The target is an EthD family reductase from Halobacteria, with this sequence: MTKLAITLRRREGTSFEEFREYYREEHAPLAADLPGLERYAVSFPSDPESASYDALAELYFPDGETMAAAFDSDLGREVTTDAETFADMDAAERVVLEEDVVVD

The starting binder was this nanobody, numbered sequentially along its chain: QVQLQESGGGLVQPGGSLRLSCAASGFLFSGYSMNWVRQAPEKGLEWVSTISRSGKFKYYKDSVKGRFTVSRDNAKNTLYLQMNSLKPEDAAQYYCARPEGGIKYNLENMYRGQGTQVTVSS

Every structure and effect described here came from a structure prediction model, and no binding was measured.

The first design carried G102Q, in the nanobody's CDR3 loop, and was predicted to bind far more weakly than the start. G102 had only grazed the target's T80 and T81, but with glutamine there the nanobody could not be placed with confidence. Such light contact does not explain the loss, though the loop may need glycine's small size or backbone freedom. The starting sequence remained the working design.

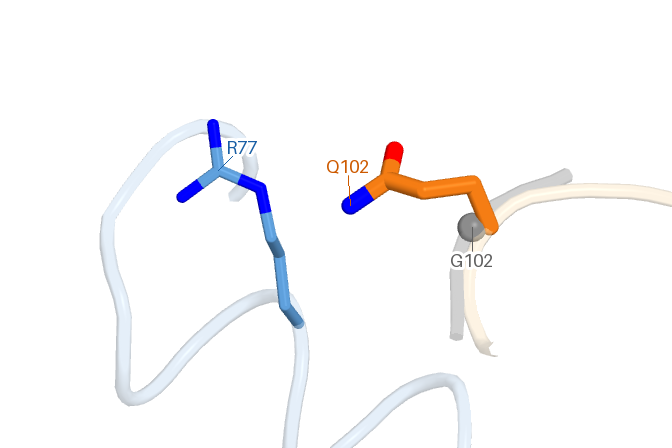
G102Q beside target R77, with the old side chain in gray, the new one in orange and target residues in blue. These views use one predicted model apiece and draw its polar contacts as dashes; the discussion ignores those that don't recur across predictions.

R53E, in CDR2, was computed to be highly unfavorable. The arginine had formed salt bridges with the target's E26 and D82, hydrogen bonded to the E26 backbone, and packed against L30 and D82. Glutamate gave no reliable complex, probably because reversing the charge turned attraction to those acidic residues into repulsion. The edit was dropped.

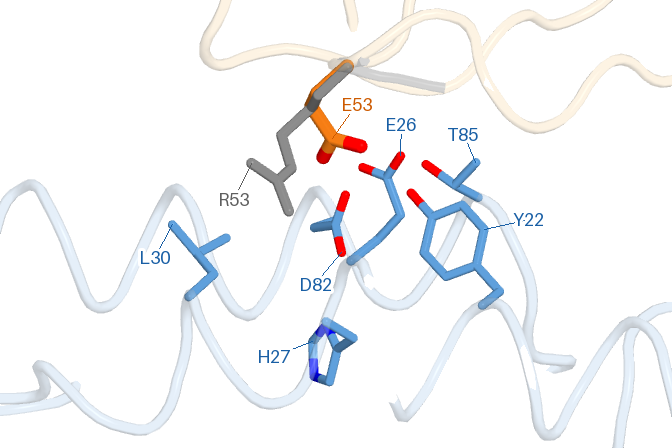
R53E laid onto the earlier design's pose, among target residues including E26, L30 and D82.

The predicted effect of T50Y, also in CDR2, was strongly negative. The threonine had made a hydrogen bond to the target's R11, while the tyrosine design had no well-defined binding position. Tyrosine also carries a hydroxyl, but at the far end of a large ring that may not have fitted here. T50 was kept.

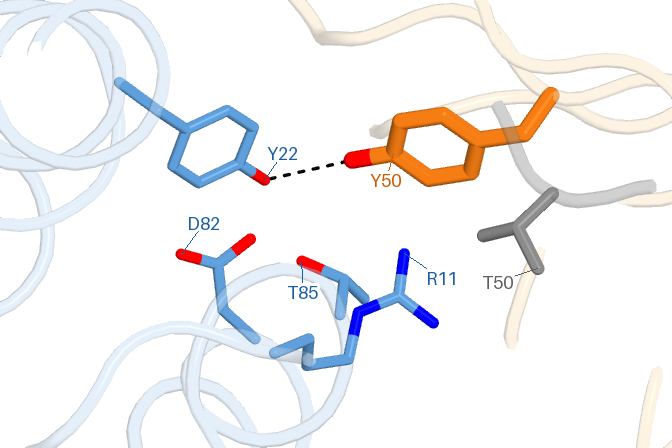
T50Y with the target's R11, Y22, D82 and T85.

In CDR1, S33G was predicted to weaken binding sharply. Serine had both hydrogen bonded to the target's T85 and rested against it, and without that side chain the model was unsure how the proteins met. Glycine offers almost nothing to pack with and may also have loosened the loop, so the working design kept its serine.

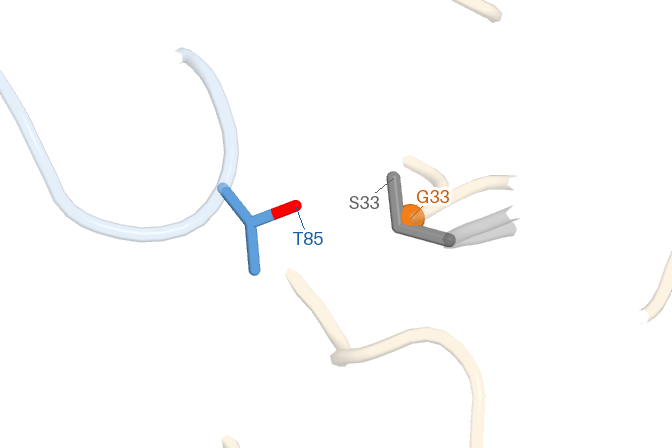
S33G next to the target's T85.

The design with S54Y, in CDR2, was predicted to bind much more weakly and was set aside. The small serine hydroxyl had been hydrogen bonded to the target's E26. No dependable structure of the complex emerged with tyrosine, whose much longer side chain was probably unable to put a hydroxyl in the same place.

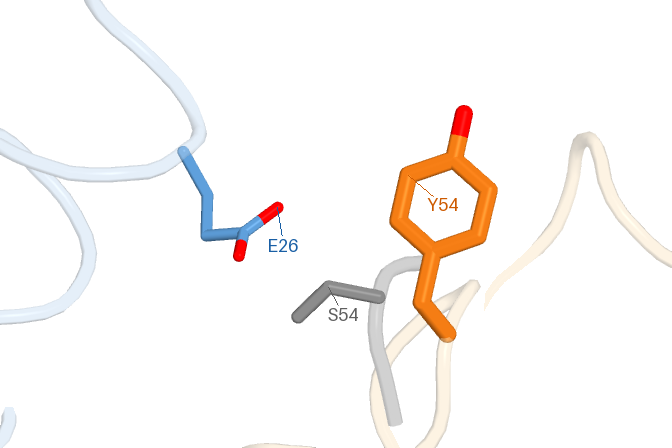
S54Y next to the target's E26.

G31R, in CDR1, was predicted to strengthen binding greatly. Glycine had scarcely reached the target's E78, whereas arginine lay against it and formed a salt bridge. Giving that acidic side chain a long, positively charged partner is the likely source of the gain. Elsewhere, the backbones of the nanobody's S54 and G102 gained hydrogen bonds to target E26 and T81, respectively, while T50 lost its bond to target R11 and R53 stopped packing against target D82. This became the working design.

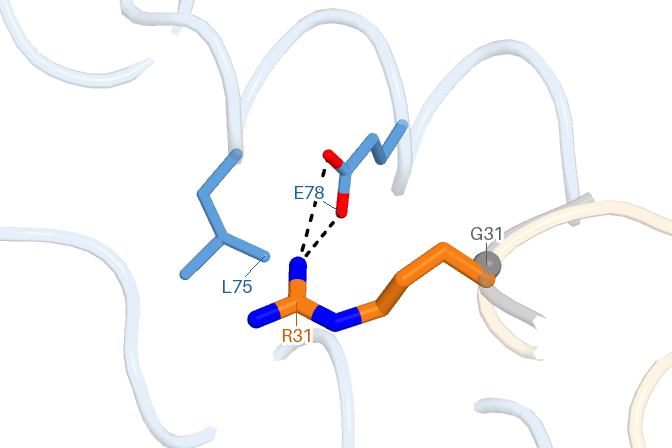
G31R with the target's L75 and E78.

On that background, the CDR2 edit F57L was predicted to diminish binding severely. The phenylalanine ring had nestled among E18, E21, Y22 and E26 on a helical stretch of the target. Leucine left the placement of the nanobody uncertain and was not adopted. It is hydrophobic too, but smaller and branched, which suggests that this surface favors a broad, flat ring.

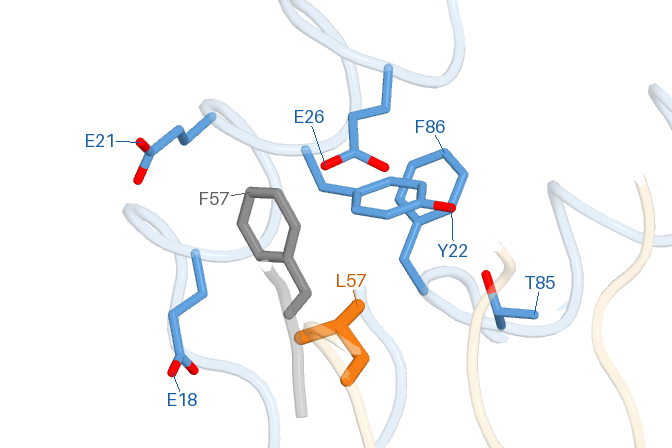
F57L among target residues including E18, E21, Y22 and E26.

F57H, at the same position, had a large negative predicted effect. Histidine still touched the target's Y22 and E26 and picked up E25, but it no longer reached E18 or E21. The neighboring nanobody residue K56 also lost its salt bridges to target E21 and E25. A flat ring alone was apparently not enough, and the smaller, more polar one may have shifted this part of the loop. F57 stayed.

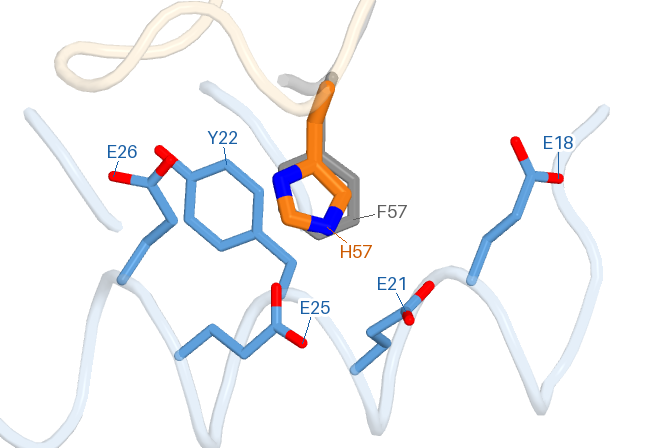
F57H with the target's E18, E21, Y22, E25 and E26.

Further along CDR2, Y59F was computed to be very unfavorable. Tyrosine had leaned on the target loop residues R11 and T14, whereas phenylalanine kept T14 and traded R11 for T85. Nanobody F57 gained contact with target E25, but S52 and the S54 backbone lost hydrogen bonds to target E26, and R53 came away from target L30. The tyrosine hydroxyl may therefore help seat CDR2 as a whole, even though it showed no hydrogen bond of its own to the target. The edit was not kept.

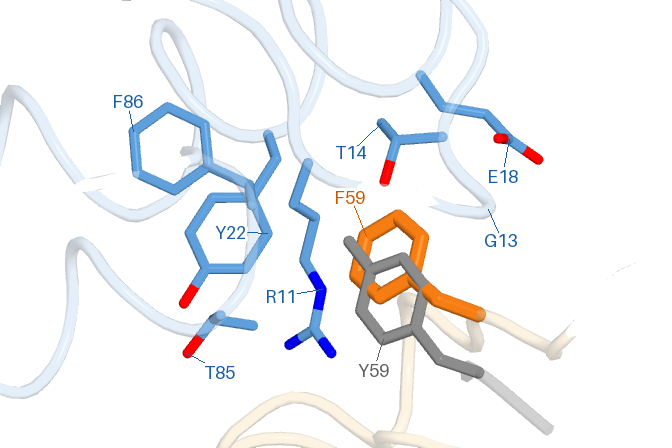
Y59F among target residues including R11, T14 and T85.

The R53N design was predicted to bind far more weakly than the working design, which stayed as it was. Asparagine can form hydrogen bonds, but it is short and neutral, so it probably could not replace arginine's salt bridges to target E26 and D82 or its reach toward L30. No convincing bound arrangement was found, suggesting that simply avoiding a negative charge here is not sufficient.

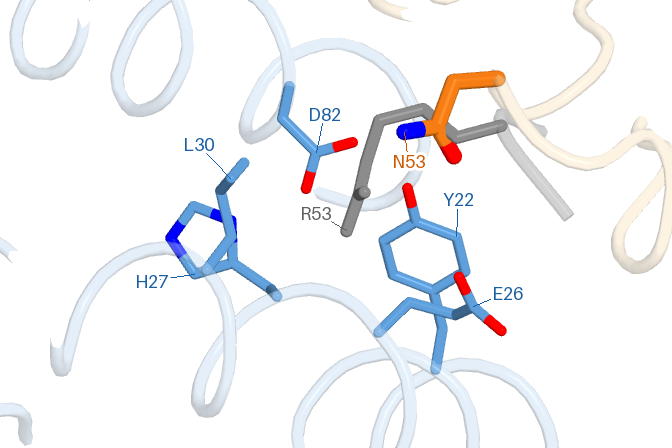
R53N with the target's Y22, E26, H27, L30 and D82.

S54D was predicted to weaken binding substantially. In the working design, S54 engaged the target's E26 through both its side chain and its backbone. Aspartate would bring a negative charge right up to that glutamate while removing a hydrogen bond donor, a plausible reason why the modelled complex became unreliable. Serine was retained.

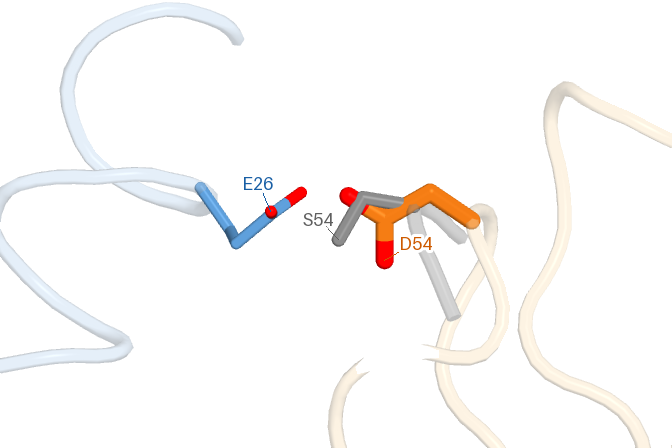
S54D beside the target's E26.

S33A was predicted to leave binding about the same. Alanine gave up serine's hydrogen bond to the target's T85 but continued to pack against that residue. Set beside the earlier glycine result, this suggests that having a small side chain here mattered more than having a hydroxyl. With no clear gain, the edit was not carried forward.

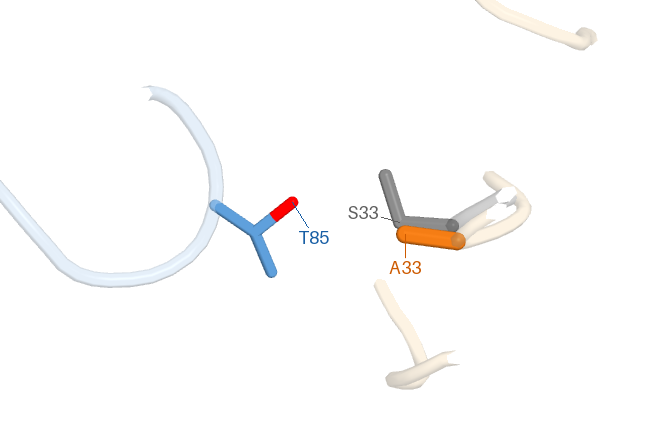
S33A beside the target's T85.

The predicted effect of S33N was negative. Where serine had hydrogen bonded only to the target's T85, asparagine bonded to Y22, D82 and T85, though it no longer packed against T85. Nanobody Y59 gained contact with that threonine, while R53 lost its packing with target L30 and F57 with target E18. The extra hydrogen bonds apparently did not repay the cost of fitting a larger polar group into the interface, and the working design was unchanged.

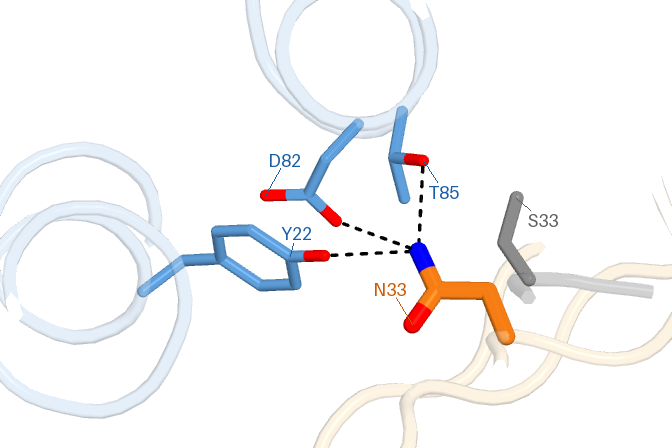
S33N with the target's Y22, D82 and T85.

R53D was predicted to diminish binding drastically and was discarded. In place of an arginine that paired with the target's E26 and D82 and lay against L30, it offered a short acidic side chain, and the model could not settle on a complex. As with glutamate and asparagine, the result pointed to a need for positive charge, length or both.

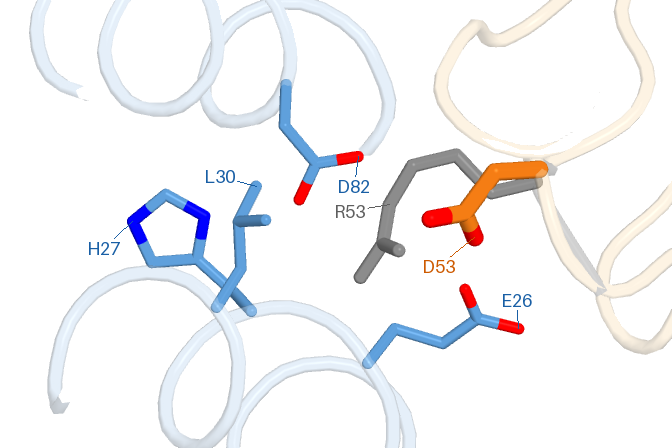
R53D laid onto the earlier design's pose, with the target's E26, H27, L30 and D82.

S52T, in CDR2, was computed to be strongly unfavorable. Serine had sat against the target's Y22 while hydrogen bonding to E26. Threonine keeps the hydroxyl and adds only a methyl group, yet it yielded no trustworthy binding geometry. The space may be too tight for a branched side chain. S52 remained in place.

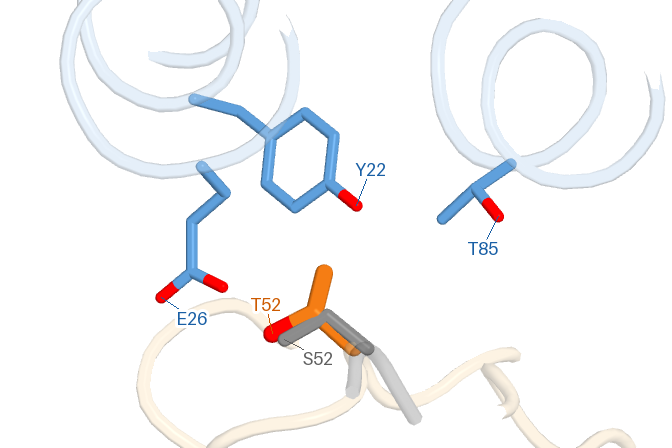
S52T with the target's Y22, E26 and T85.

S33P was predicted to boost binding. Proline lost serine's hydrogen bond to the target's T85 but packed against both T81 and T85, and nanobody Y59 also came into contact with T85. This agreed with the alanine design, in which the hydroxyl had seemed dispensable. Proline's compact ring offers more nonpolar surface to the threonines, and its restricted backbone may steady CDR1. The edit joined G31R in the working design.

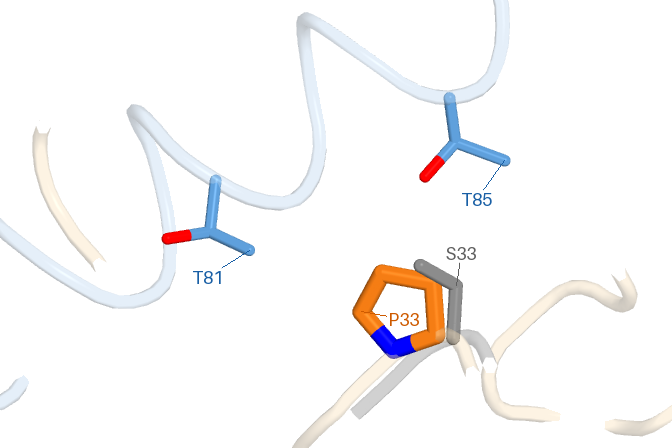
S33P with the target's T81 and T85.

With G101L added in CDR3, the nanobody was predicted to bind more tightly. Glycine had only brushed the target's R77 and T81, while leucine settled against R77, E78 and T81. Those helix residues are charged or polar, but their side chains also have hydrocarbon portions, and covering them probably helped. Nanobody P33 gave up its contact with target T81, and the R53 backbone gained a hydrogen bond to target E26. G101L was carried forward.

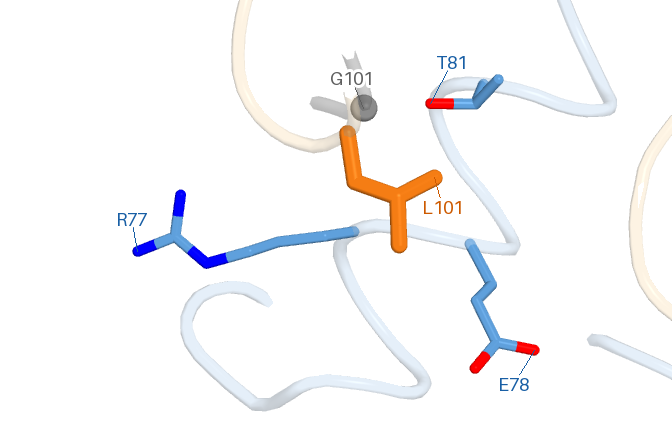
G101L with the target's R77, E78 and T81.

Y59H was predicted to weaken binding by a wide margin. Tyrosine had rested on the target's R11 and T14, but histidine made no consistent contact with the target. Nanobody Y105 gained packing against target T85, while the R53 backbone lost its hydrogen bond to target E26. Like phenylalanine, histidine is shorter than tyrosine and may have lacked the reach to engage R11. The edit was dropped.

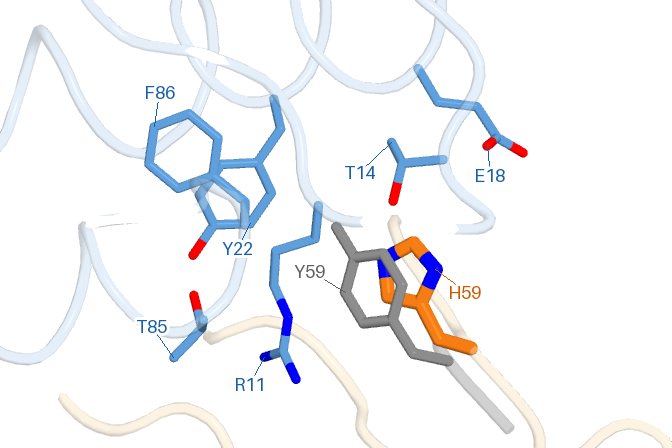
Y59H among target residues including R11, T14 and T85.

The best design overall combined G31R, S33P and G101L. Its interface was modelled with confidence, and it was predicted to bind far more tightly than the start.

Its sequence was: QVQLQESGGGLVQPGGSLRLSCAASGFLFSRYPMNWVRQAPEKGLEWVSTISRSGKFKYYKDSVKGRFTVSRDNAKNTLYLQMNSLKPEDAAQYYCARPELGIKYNLENMYRGQGTQVTVSS

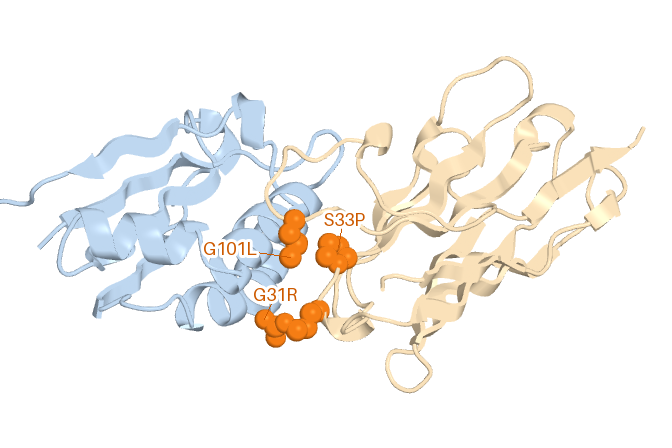
The whole final complex, with the target in pale blue, the nanobody in pale orange and the side chains changed by G31R, S33P and G101L as orange spheres.

Taken together, the predictions favor a binder that meets this largely helical, acidic surface with well-placed positive charges. In the final model, nanobody R31 paired with target E78, R53 with D82, K56 with E21 and E25, and K104 with D90. The evidence was strongest at position 31, where introducing arginine brought a large predicted gain, and at position 53, where every replacement brought a large predicted loss. K56 and K104 were never edited, so their roles rest on the modelled contacts alone. The same holds for P99 and Y105, which lay against target T81 and E84.

CDR2 carried much of the interface and tolerated none of the edits tried. There the predictions favor serines at 52 and 54, small enough to hydrogen bond to target E26 at close range, along with phenylalanine at 57 against the helix around target Y22 and tyrosine at 59 against target R11 and T14. On the target's helical stretch from R77 to T85, they favor nonpolar packing, supplied by leucine at nanobody position 101 and a compact side chain at 33, where proline did best.

The predictions argue against acidic residues at nanobody positions 53 and 54, a short neutral residue at 53, the bulkier side chains tried at 50, 52, 54 and 102, and smaller substitutes for the aromatics at 57 and 59. At 33 they disfavor both removing the side chain and enlarging it to asparagine for extra hydrogen bonds. What they favor is an intact CDR2, supported by side chains from CDR1 and CDR3 that add positive charge beside target E78 and close packing around T81 and T85.